# Mutating a nanobody against PhnB

The target is the PhnB protein from Allobranchiibius.

Target sequence: MAISLNPYLNFKGRAREAMTFYASVLGGTPDLVTFAQFKMPVPAGEEENIMHGYLRTEKGLELMGADVPSTMQMNPVGGMTISLSGEADDDDELTAYWKGLSEGAKIDMPLEKAPWGAKFGQLTDKFGVPWLVNIQLEQPGS

Starting nanobody, numbered sequentially rather than by an antibody scheme: QVQLVESGGGLVQAGGSLRLSCAASGSSGRFHIEGWYRQAPGKQRELVAAIHILGYIFYADSVKGRFTLSRDNAKNTVYLQMNSLKPEDTAVYYCNVYRLKDYWGQGTQVTVSS

Predicted complex (target, then binder):
Amino acid sequence: MAISLNPYLNFKGRAREAMTFYASVLGGTPDLVTFAQFKMPVPAGEEENIMHGYLRTEKGLELMGADVPSTMQMNPVGGMTISLSGEADDDDELTAYWKGLSEGAKIDMPLEKAPWGAKFGQLTDKFGVPWLVNIQLEQPGS
Amino acid sequence: QVQLVESGGGLVQAGGSLRLSCAASGSSGRFHIEGWYRQAPGKQRELVAAIHILGYIFYADSVKGRFTLSRDNAKNTVYLQMNSLKPEDTAVYYCNVYRLKDYWGQGTQVTVSS
């Protein structure tokens, strides 16, 4: 594979829990490496936090994530939502993903038929990551 | 397969400078963690500096303020600028990169004389 595109999610000590949760919902087993494994100088208590995590599901979805060391500062990046989109044939699979992601989530817009002919929903998951699911039920020009 | 070519080592007087380079080939993408480790005779290999793909840079306390890690994306090359060198910096310096597994260079000798 020459080029890939995937989200890289930042956590503050919860990356192991988050990546494990996403695998339980989306499939696969996350590969996780810690700061201790690379002998990185991090504050006491952060050695077993996740320096880098990778998830590739059986359906080919990819996510990365890591814990930001407490000694590092980054400006928050906002205005992004992870989209899971498909068509009528994907309805059952996408609905299952929605149900799994909904555990402990804030439902911003319930997954329901929208005026534009799709099932659409938005949530913020229990780790603060925003998601949407869009299922196009109608084909243009038919 | 990934190959790492290290260069820039050598003999230098205390207080001098050296720039180490590590060029990676055989990779189709960027590594998630890249850096330098060193090993002096009779000692354990220790971290010198590393960069995470999100831009976080880690330095060992013993080199902070004297060494600078940088990257040239066009050349897929990681540099270690070593200033104000001390005899205790004498070691074999190893390039290390990580994507799903570790890859290591052959090592380059740095010797700092007083």

All structures and binding changes here are computational predictions, not laboratory observations.

## CDR2 and the aromatic contacts

The binder's Y56, in CDR2, lies against target V68, P69, M72 and M74. Is Y56R enhancing, neutral or detrimental for affinity?

Prediction: Enhancing. Arginine keeps the contacts with V68 and M72 and adds a hydrogen bond to target N10, while binder Y98 gains one to target D31. These polar contacts may outweigh the lost packing. This mutant becomes the reference, on which further mutations are made and judged.

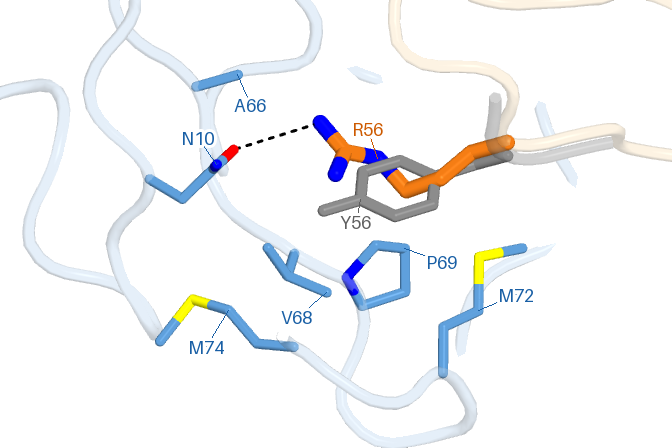
Y56R beside target N10, V68, P69 and M72, with the old side chain gray, the new one orange and target residues blue. Each close-up shows one of several predicted models, with close polar atoms joined by dashes; the text counts only contacts that most of the models share.

Binder F58, in CDR2, nestles among target F35, M40, M51, P69 and M72. Binder Y98, in CDR3, touches target V33 and F38 and bonds to D31. What's the binding verdict on F58L with Y98K?

Prediction: Unfavorable, with much weaker binding. The model cannot place this mutant reliably. Removing two rings from largely hydrophobic surroundings is a plausible cause, though their effects cannot be separated here.

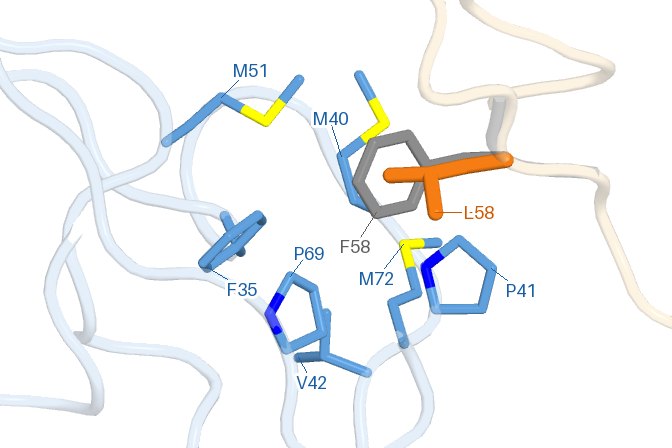
F58L, overlaid on the reference pose, among target F35, M40, M51, P69 and M72.

In CDR1, binder H32 hydrogen-bonds to target H52 and rests against it and M64. Binder R56 meets target N10, V68 and M72. True or false: H32W with the reversion R56Y strengthens binding?

Prediction: False; binding is essentially unchanged. W32 touches target H52, Y54 and M64, Y56 touches only M72, and binder L100 reaches target D31. The added packing may offset the lost hydrogen bonds. Neither mutation is kept.

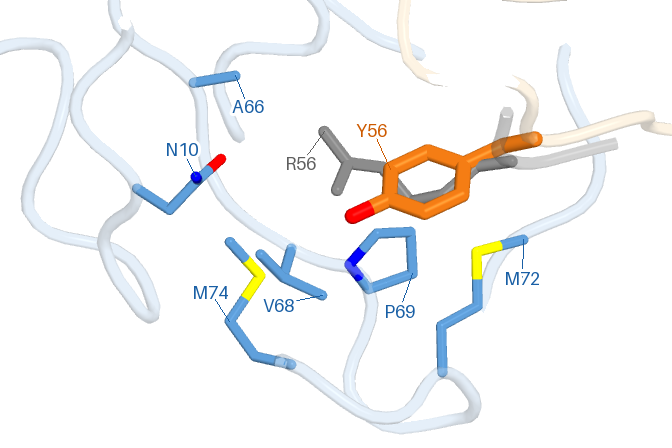
R56Y near target N10, V68, P69 and M72.

## Around target H52, M40 and F38

Will the target be bound less tightly after H32F alone, which replaces the binder histidine bonded to target H52?

Prediction: No, about equally tightly. Phenylalanine lies against target Y8, H52 and M64 without that hydrogen bond, suggesting the bond is dispensable or that packing can replace it. The reference keeps H32.

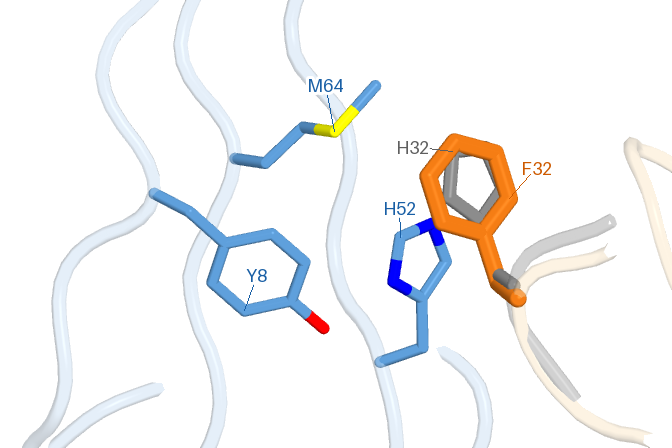
H32F beside target Y8, H52 and M64.

Binder F58 fills the hydrophobic patch around target F35, M40 and M72. How would you classify F58S: enhancing, neutral or detrimental?

Prediction: Detrimental. Serine only grazes M40. Binder H52 loses its bond to the backbone of target M51, and binder R56 parts from target N10 and V68, although some packing appears elsewhere. The ring probably both covers the patch and steadies its CDR2 neighbors.

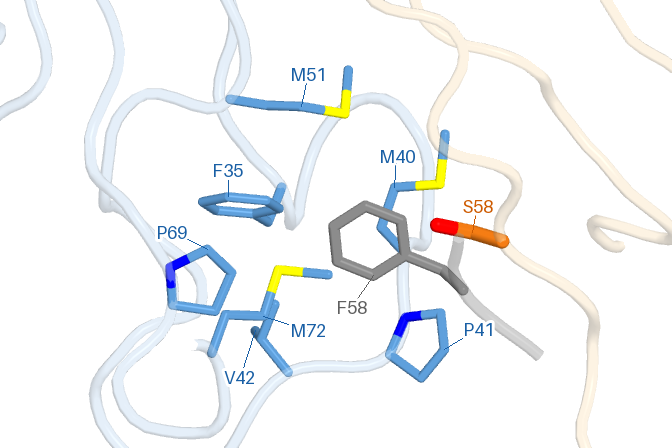
F58S among target F35, M40, M51, P69 and M72.

What's the verdict on Y98E, which replaces the binder tyrosine resting on target V33 and F38 and bonded to D31?

Prediction: Unfavorable, with far weaker binding. No dependable bound arrangement emerges. Glutamate lacks the broad ring and would bring a negative charge near D31, either of which could contribute.

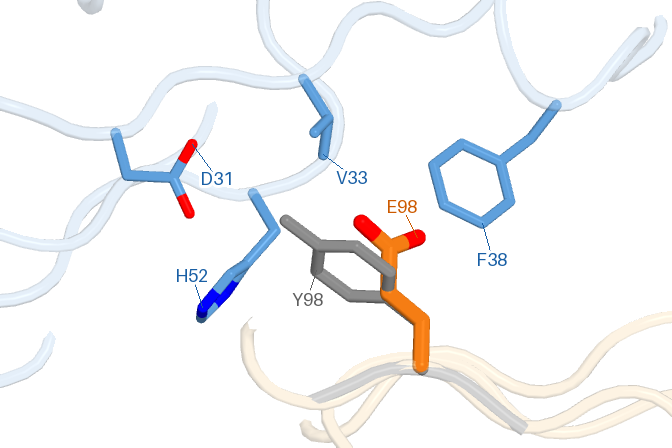
Y98E, overlaid on the reference pose, near target D31, V33 and F38.

## CDR1 and CDR2 side chains

Binder S28, in CDR1, brushes target M1 and A2, while binder R56 contacts target N10, V68 and M72. True or false: S28V with R56G strengthens binding?

Prediction: False; binding gets much weaker. The model finds no convincing pose. Glycine removes the entire arginine side chain and may loosen CDR2, making it the likelier cause, but a contribution from S28V cannot be excluded.

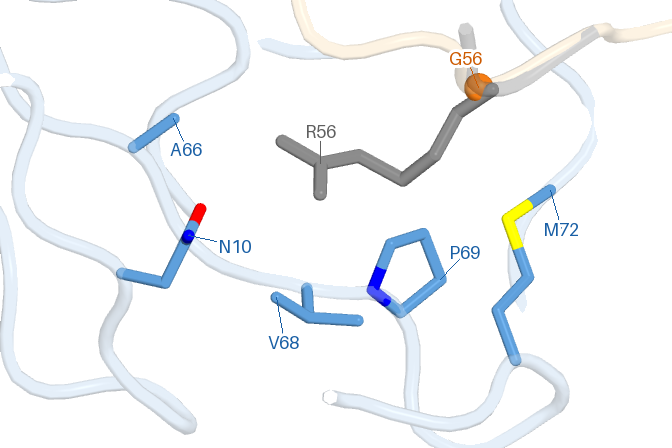
R56G, overlaid on the reference pose, near target N10, V68 and M72.

Binder H32 sits against target H52 and M64. Will the target be held less tightly after H32N?

Prediction: No, about as tightly as before. Asparagine still touches and hydrogen-bonds to target H52, but leaves M64, and binder Y98 loses its bond to target D31. Neither lost contact seems essential. The reference stays the same.

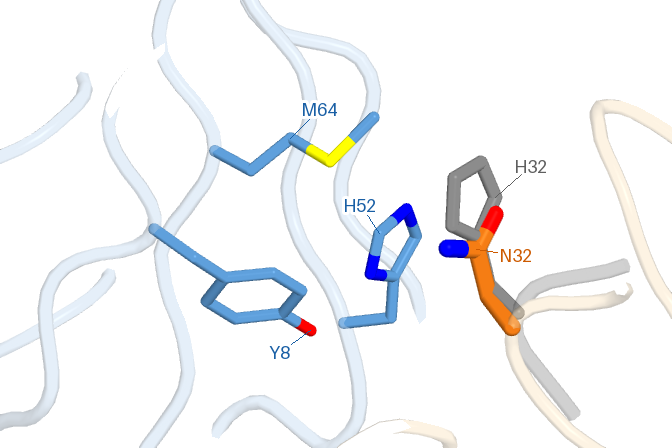
H32N beside target Y8, H52 and M64.

Binder A50, in CDR2, sets its methyl group against target M40. Is A50K enhancing, neutral or detrimental?

Prediction: Strongly detrimental. The mutant cannot be positioned with confidence. A long, charged lysine probably fits poorly where alanine meets a hydrophobic side chain at close range.

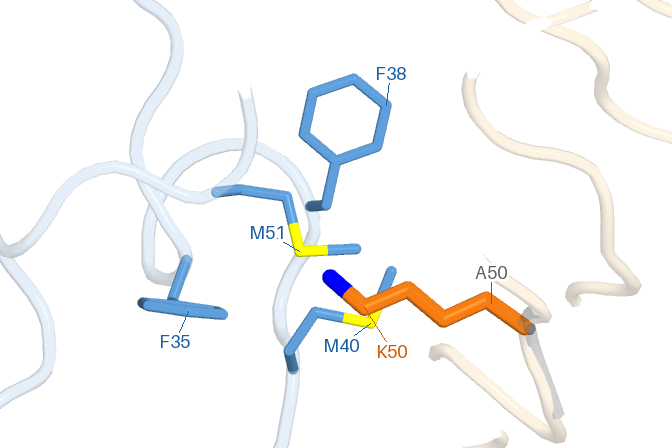
A50K, overlaid on the reference pose, near target F35, F38, M40 and M51.

What's the binding verdict on H32Y with A50V, changing the binder's contact with target H52 and M64 and its contact with target M40?

Prediction: Unfavorable, with weaker binding. Both new residues keep those neighbors, though Y32 lacks the hydrogen bond. Since phenylalanine is tolerated at 32, crowding by the branched valine is a reasonable suspicion, but the contacts do not settle it.

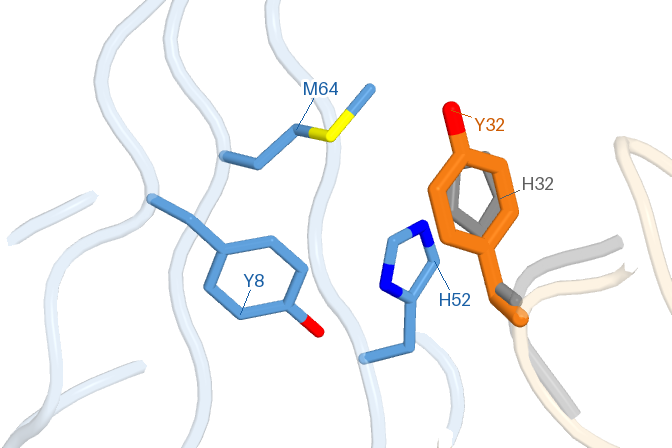
H32Y beside target Y8, H52 and M64.

Binder L54, in CDR2, leans on target Y8, and binder H32 on target H52 and M64. True or false: H32E with L54S strengthens binding?

Prediction: False; binding gets weaker. E32 touches only target H52, without a hydrogen bond, and S54 makes no lasting contact. Serine may be too short to reach Y8, though the new charge at 32 could also matter.

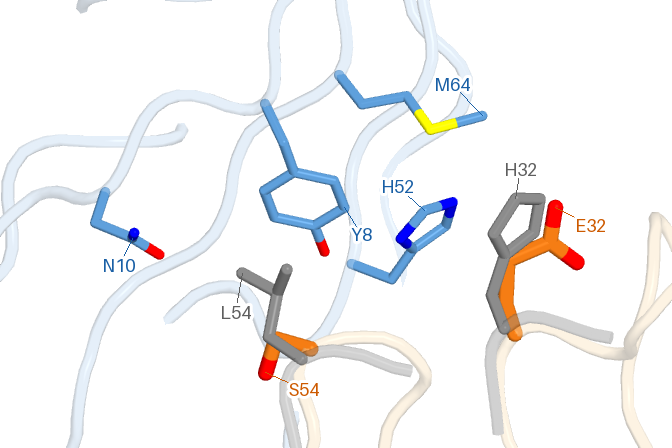
H32E and L54S with target Y8, N10, H52 and M64.

Binder S27, in CDR1, has no stable partner, whereas binder F58 spans target F35, M40, M51, P69 and M72. Will the target be bound less tightly after S27F with F58M?

Prediction: Yes, far less tightly. F27 finds no partner either, and M58 reaches only target M40 and P41. Binder H52 shifts from target M51 to target H52, and binder R56 loses its bond to target N10. The resemblance to F58S points toward the missing ring, although neither mutation is tested alone.

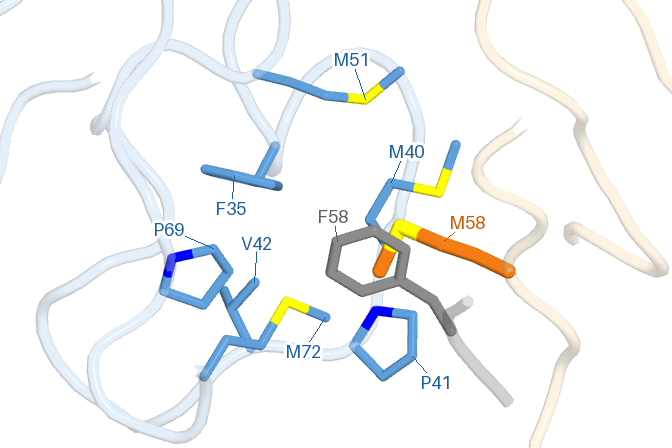
F58M among target F35, M40, P41, M51 and M72.

Binder L54 rests on target Y8, and binder D102, in CDR3, skims target F38. How would you classify L54E with D102N: enhancing, neutral or detrimental?

Prediction: Enhancing. E54 stays against Y8 and hydrogen-bonds to target N10, while N102 still only skims F38. The bonds from binder R56 to target N10 and from binder H32 to target H52 disappear. Unlike serine, glutamate seems long enough to combine packing with a polar contact, but removing the charge at 102 may also help. Both mutations join Y56R in the new reference.

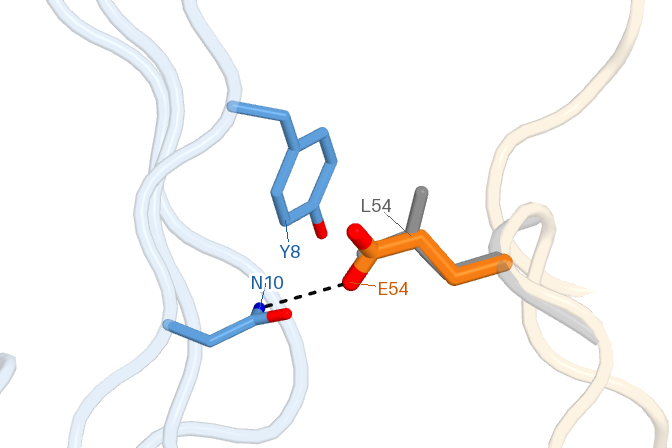
L54E beside target Y8 and N10.

## CDR1 at the target's N-terminus

In this reference, binder S28 lies against target M1. What's the verdict on S28T?

Prediction: Indifferent, with no real change in binding. Threonine has no persistent target contact, suggesting that touching M1 contributes little. The reference keeps S28.

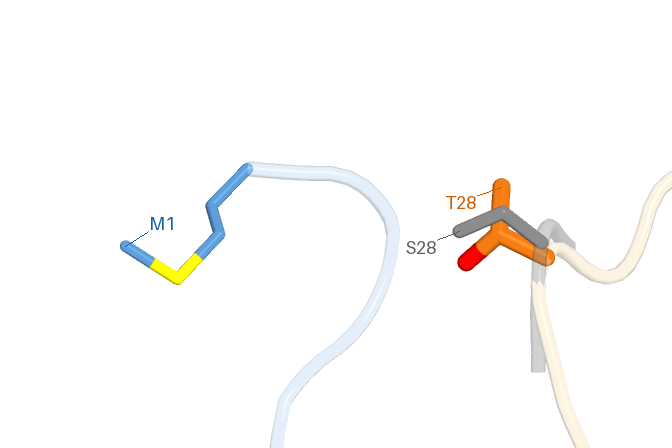
S28T near target M1.

Binder G29, also in CDR1, has no regular contact with the target. True or false: G29E strengthens binding?

Prediction: False; binding gets weaker. E29 just brushes target M1. Other CDR1 residues gain contacts, but binder H52 and F58 lose packing against target M51, and binder R56 leaves target V68. Replacing the flexible glycine may reshape CDR1 at the expense of CDR2's fit. The mutation is dropped.

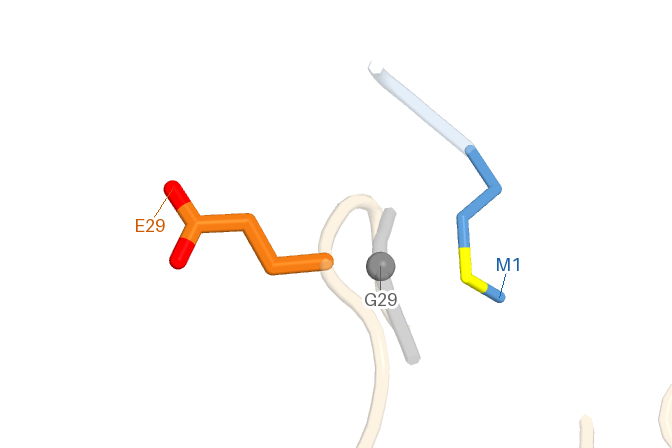
G29E near target M1, with the reference binder overlaid on the mutant's pose.

## The whole interface

The best design carries L54E, Y56R and D102N. It is predicted to bind far better than the starting nanobody, with moderate confidence in the modelled interface.

Final sequence: QVQLVESGGGLVQAGGSLRLSCAASGSSGRFHIEGWYRQAPGKQRELVAAIHIEGRIFYADSVKGRFTLSRDNAKNTVYLQMNSLKPEDTAVYYCNVYRLKNYWGQGTQVTVSS

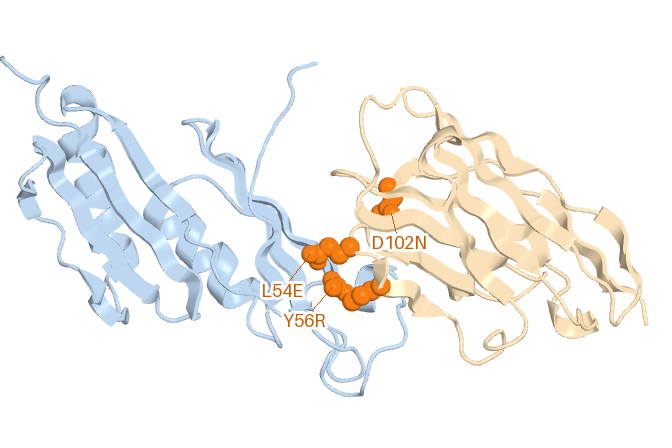
The final complex, with the target pale blue, the binder pale orange and the side chains from L54E, Y56R and D102N as orange spheres.

What does this target want from a binder? The predictions favor phenylalanine at binder position 58, covering the methionine-rich patch, tyrosine at 98 against target V33 and F38, and a small alanine at 50 beside target M40. Near target Y8 and N10 they favor long side chains with polar tips: arginine at 56, and glutamate at 54, tested only alongside N102.

Binder I33, Y37, R45, L47, H52 and L100 also contact the target, but their preferences are untested. Position 32 tolerates phenylalanine or asparagine, and 28 tolerates threonine, without predicted gain.

The predictions argue against removing the rings at 58 or 98, and against lysine at 50 or glutamate at 29. Valine at 50, serine at 54 and glycine at 56 also look unfavorable, though that evidence comes only from double mutants.